User: The target is a DUF2023 domain-containing protein from an unclassified Porphyromonas.

Target sequence: MQRIAIHHIYEYEKGIRCMVLCTLELEELALIQRKLEGRGIAYFTQPTPKQTKINLFFGRKECVDMISYFLQDKYLHELNAEQDFILGSLLGYDLCGQCARYQKRMQLIGQEGTIA

Starting binder: GATAKDVIKAAKEIAGGLPKDVSIKMKVVEEYDDDRDDDFYVFIFKIKGPKASKILVFPFDESDPNSMKNVLAKLRKVVREVLNN

Reply: Every structure and change in binding described here is predicted, not measured.

User: With the starting binder as the reference, what do the mutations D33E, K54L and P59K do?

Reply: Binder D33 rests against target L31 and forms salt bridges with target R34 and K35. Binder P59 grazes target A30, and K54 has no stable contact. The mutant is predicted to impair binding severely, so the reference stays. No reliable bound arrangement emerges, which leaves the cause unclear.

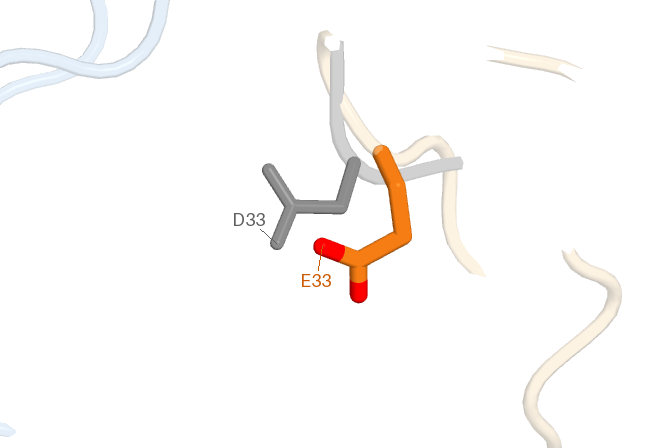
D33E, with the old binder overlaid on the new pose, the old side chain gray and the new orange; target residues, blue in close-ups, are too distant to appear. Each close-up shows one of several predicted models, with close polar atoms joined by dashes; a bond that most other predictions lack is treated as absent in the text.

User: What about E30K with I55H?

Reply: Binder E30 has no lasting contact, while I55, on the third strand, lies against target L26 and Q51. The modelled interaction gets stronger, and this mutant becomes the reference. H55 touches target L26, P47 and I54 and hydrogen-bonds to target Q51. A ring that both packs and bonds may suit this partly polar patch, though E30K could also contribute.

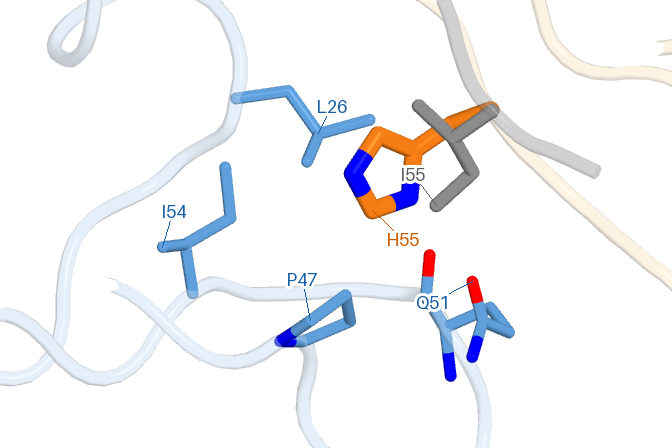
I55H beside target L26, P47, Q51 and I54.

User: And R36Y with V42A?

Reply: Binder R36 lies against the similarly charged target R34, and V42 contacts target A30. Predicted binding is essentially unchanged, so neither mutation is kept. Y36 packs against target R34, A42 scarcely reaches target A30, and binder H55 loses its hydrogen bonds. Relief of charge repulsion may offset those losses.

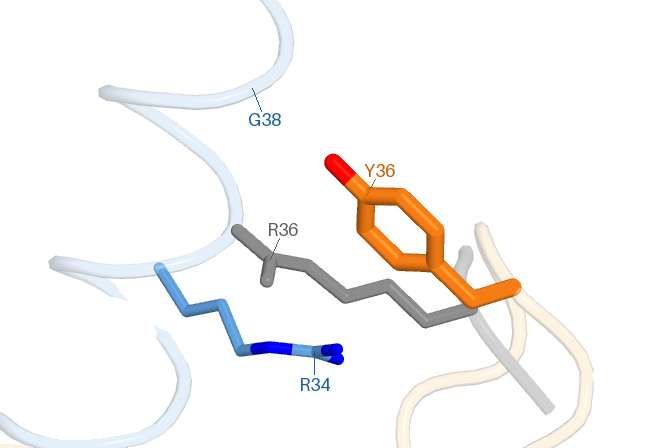
R36Y near target R34 and G38.

User: How does R36P with F40Q fare?

Reply: Binder R36 neighbours target R34, and F40, on the second strand, covers target A30, L31 and R34. This pair is expected to reduce affinity sharply and is dropped. The binder has no dependable placement. Glutamine may cover that helical surface poorly, or proline may distort the binder's loop.

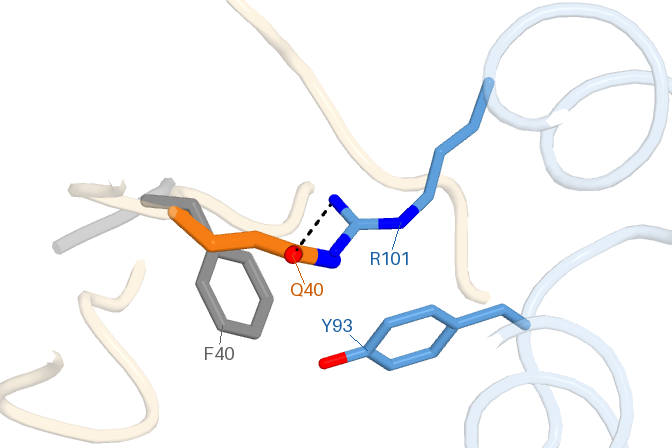
F40Q near target Y93 and R101, with the old binder overlaid on the new pose.

User: What happens with K27Q, D33H and F40Y?

Reply: Binder K27 pairs with target E27, D33 with target R34 and K35, and F40 sits over target A30, L31 and R34. The modelled interaction gets much weaker, and the reference stands. The new contacts are uncertain, but removing two salt-bridging charges while adding a hydroxyl to a packed ring could be costly.

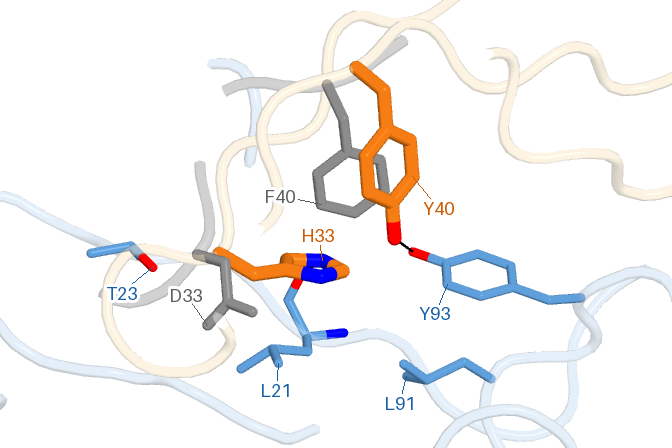
D33H and F40Y near target L21, T23, L91 and Y93, with the old binder overlaid.

User: What of V42S, F58T and A73S?

Reply: Binder V42 contacts target A30, whereas F58 and A73 make no consistent contact. Together the mutations are predicted to improve binding, and all enter the reference. S42 brushes target E27 and A30, T58 brushes target A30 and Q33, and S73 stays out of contact. Binder V57 gains packing against target A30, and D35 against target K35, while H55 trades one hydrogen bond for packing against target Q51. Smaller side chains may let the sheet settle differently, but no single mutation can be credited.

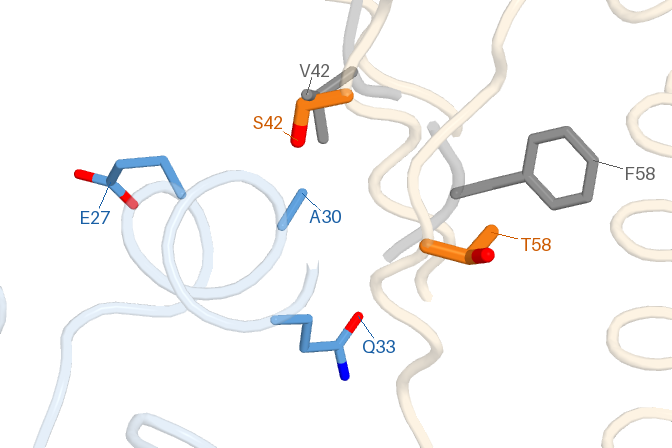
V42S and F58T beside target E27, A30 and Q33.

User: And R36E with H55I?

Reply: Binder R36 still adjoins target R34. H55 contacts target L26, P47 and Q51, hydrogen-bonding to the backbone of the last. The pair is expected to enhance affinity and is carried forward. E36 only skims target R34, and I55 keeps the same three packing partners. The backbones of binder S53 and V57 gain hydrogen bonds to target Q51 and Q33, respectively. Removing repulsion between the arginines plausibly helps, though that cannot be separated from the return to isoleucine.

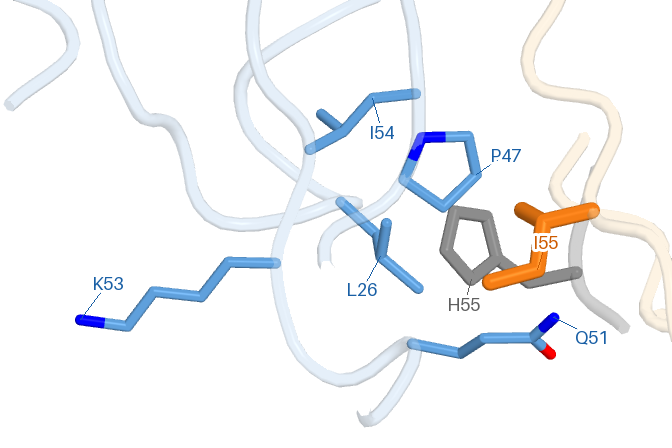
H55I among target L26, P47, Q51, K53 and I54.

User: What do E31L, D33N and D61P do?

Reply: Binder E31 lightly touches target Q2, E27, A30 and L31. D33 and D61 both form salt bridges with target R34, and D33 also with target K35. The modelled interaction gets weaker, so the reference is retained. L31 of the binder packs against target A30 and L31, and N33 hydrogen-bonds to target K35, but those three salt bridges vanish. The added packing probably cannot repay the lost charges.

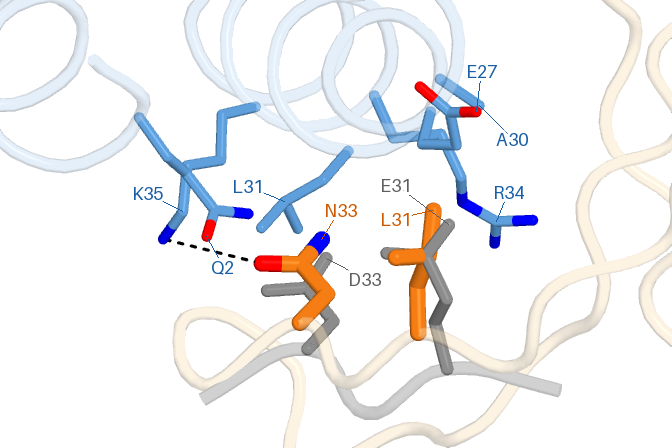
D33N and E31L near target A30, L31, R34 and K35.

User: How about D33E with K54Q?

Reply: Binder D33 nestles against target L31 while pairing with target R34 and K35; K54 has no regular partner. A large loss of affinity is expected, and the mutant is set aside. It has no trustworthy pose. Glutamate keeps the charge, so side-chain length may matter, although both mutants carrying D33E also replace binder K54.

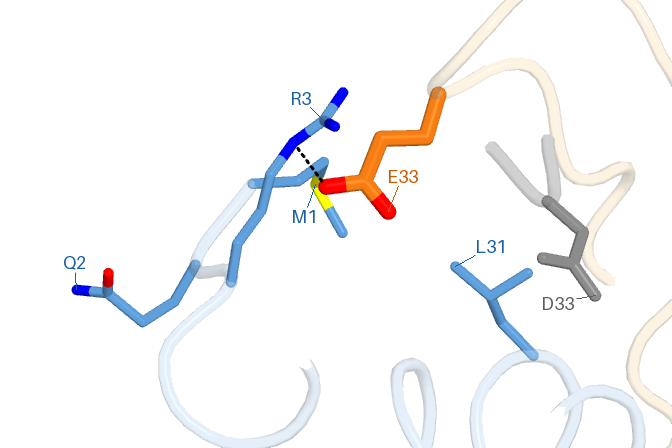
D33E near target M1, Q2, R3 and L31, with the old binder overlaid.

User: What follows from E31A, D35Y and K46M?

Reply: Binder D35, in a loop, pairs with target K35 and R39. E31 has only glancing contacts, and K46 just reaches target L26. These mutations are predicted to impair binding and are not kept. Y35 packs against target I6 and K35, while A31 and M46 have no stable contacts. Binder D34 also loses its salt bridge to target K35, suggesting that this basic patch prefers an acidic loop to an aromatic ring.

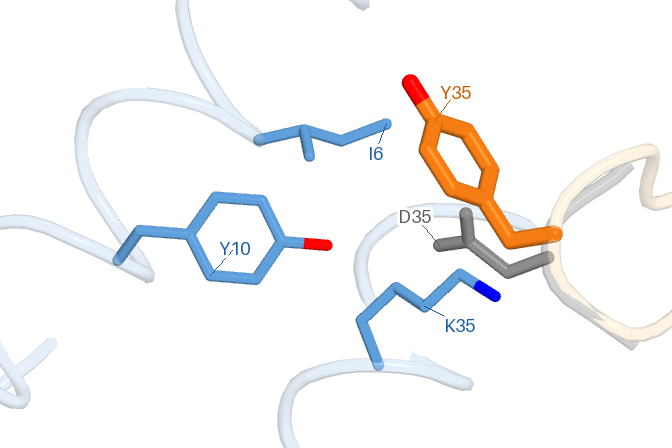
D35Y near target I6, Y10 and K35, with the old binder overlaid.

User: And D33W with S42L?

Reply: Binder D33 engages target L31, R34 and K35, and S42 grazes target A30. The modelled interaction becomes far weaker, leaving the reference in place. With no clear pose, lost charge and added bulk are only possible explanations.

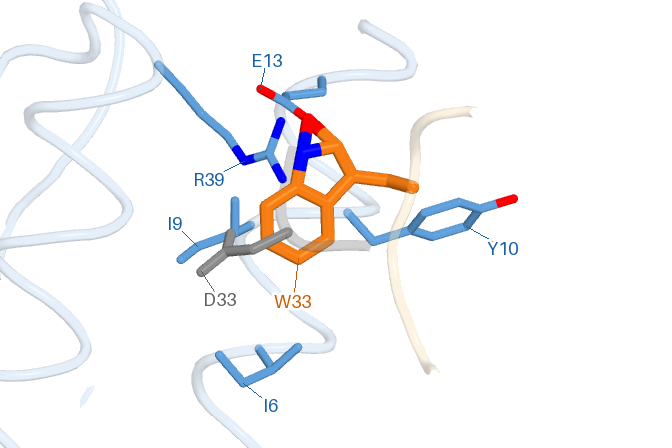
D33W near target I6, I9, Y10, E13 and R39, with the old binder overlaid.

User: What about D33L, V57R and D61E?

Reply: Binder D33 and D61 share target R34 as a partner. V57 lies against target L29 and A30, its backbone bonded to target Q33. The trio is expected to reduce affinity greatly and is discarded. Its contacts are unresolved, but leucine cannot form salt bridges, and arginine may fit valine's nonpolar site poorly.

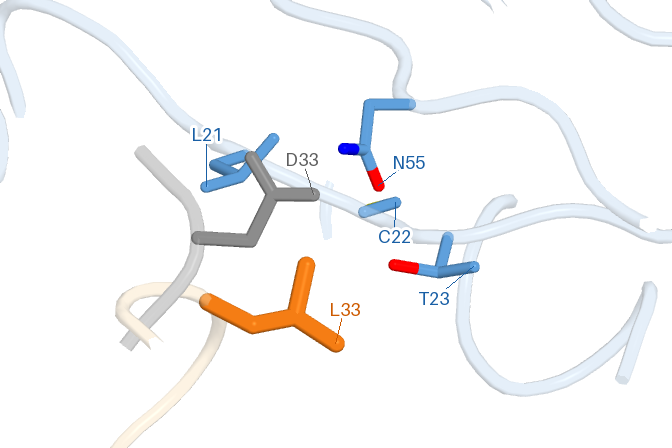
D33L near target L21, C22, T23 and N55, with the old binder overlaid.

User: How do D33F, S42V and I44N fare?

Reply: Binder D33 pairs with target R34 and K35, S42 skims target A30, and I44 rests on target L26 and E27. Binding is predicted to be badly impaired, so the reference holds. No convincing complex forms in the model. Losing both an acid and a hydrophobic contact may be responsible.

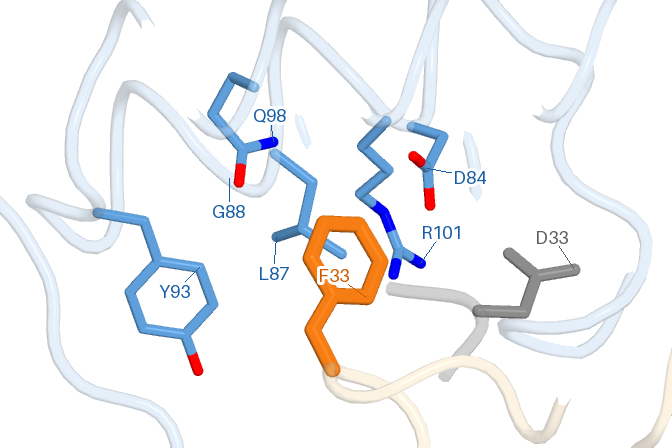
D33F near target D84, L87, Y93 and R101, with the old binder overlaid.

User: What does D38E with D61P do?

Reply: Binder D38 and D61 each form a salt bridge with target R34. The modelled interaction weakens greatly, and neither mutation is adopted. E38 keeps its bridge, but P61 loses contact, and binder V57 and P59 let go of target Q33. Proline may unsettle the adjoining strand, since V57 loses that hydrogen bond in both D61P mutants. The longer E38 might add strain.

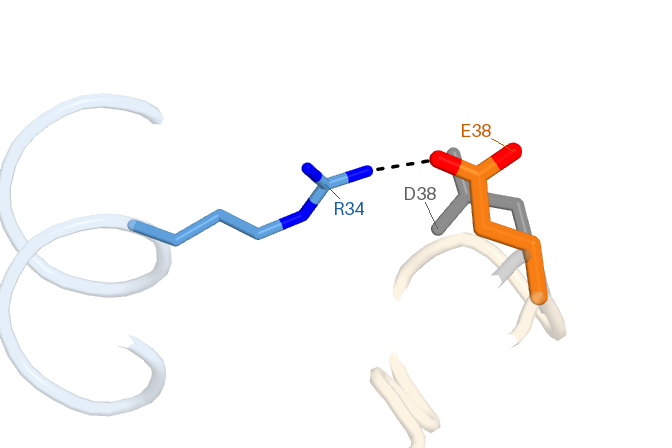
D38E beside target R34.

User: And D33P with E36D?

Reply: Binder D33 contacts target L31, R34 and K35, while E36 hardly reaches target R34. This mutant is predicted to impair binding heavily and is passed over. Its placement is uncertain, but proline removes the charge and could disrupt the binder's first strand.

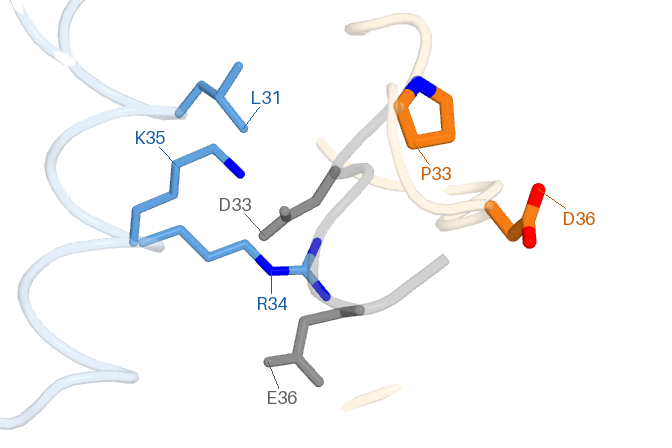
D33P and E36D near target L31, R34 and K35.

User: What happens with K27R and E31W?

Reply: Binder K27 pairs with target E27, and E31 brushes target Q2, E27, A30 and L31. Affinity is expected to fall steeply, so the reference is unchanged. R27 preserves the salt bridge, and W31 packs against target Q2 and E27, hydrogen-bonding to the latter's backbone. However, binder V57 and P59 lose contacts with target Q33, perhaps because the bulky ring shifts the sheet.

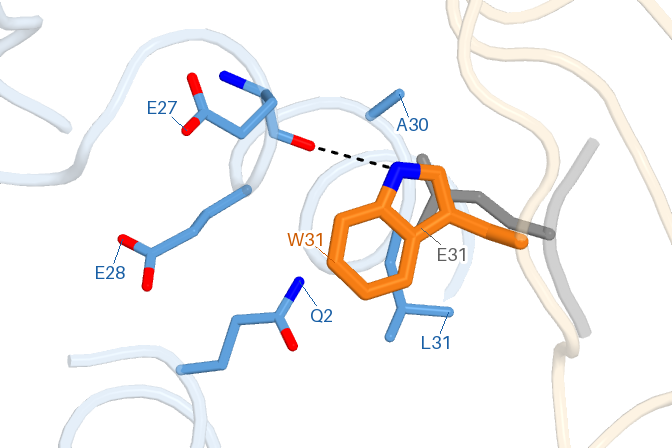
E31W among target Q2, E27, E28, A30 and L31.

User: Which design is best overall?

Reply: The reference carrying E30K, R36E, V42S, F58T and A73S, with isoleucine back at position 55. Its modelled interaction is much stronger than the starting binder's.

Final sequence: GATAKDVIKAAKEIAGGLPKDVSIKMKVVKEYDDDEDDDFYSFIFKIKGPKASKILVTPFDESDPNSMKNVLSKLRKVVREVLNN

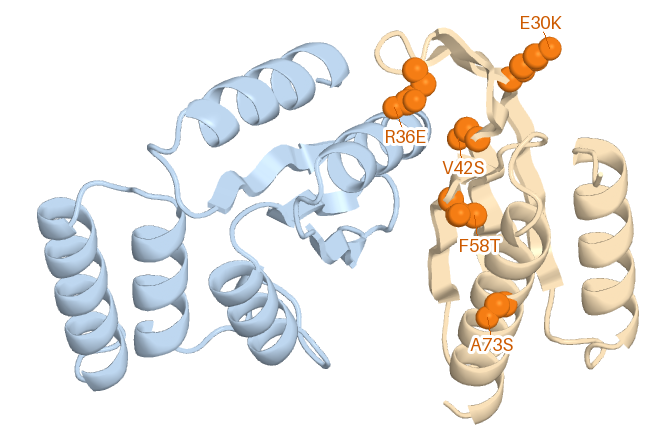
The final complex, with the target pale blue, the binder pale orange and side chains that differ from the start as orange spheres.

User: What does this target want from a binder?

Reply: The predictions favor acidic side chains around target R34, K35 and R39, supplied by binder D33, D34, D35, D38 and D61, with binder K27 opposite target E27. Aspartate at 33 looks especially important: every mutant replacing it has weaker predicted binding, though each carries other mutations too.

They also favor hydrophobic binder residues F40, I44, I55, V57 and P59 along the target's helical surface from L26 to R34, with binder backbone hydrogen bonds to target Q33 and Q51. Binder position 55 accepts isoleucine or histidine, and 42 accommodates a small serine. They suggest avoiding positive charge at binder position 36, a bulky ring at 31, proline at 61, polar replacements at 40, 44 and 57, and trading salt bridges for extra packing.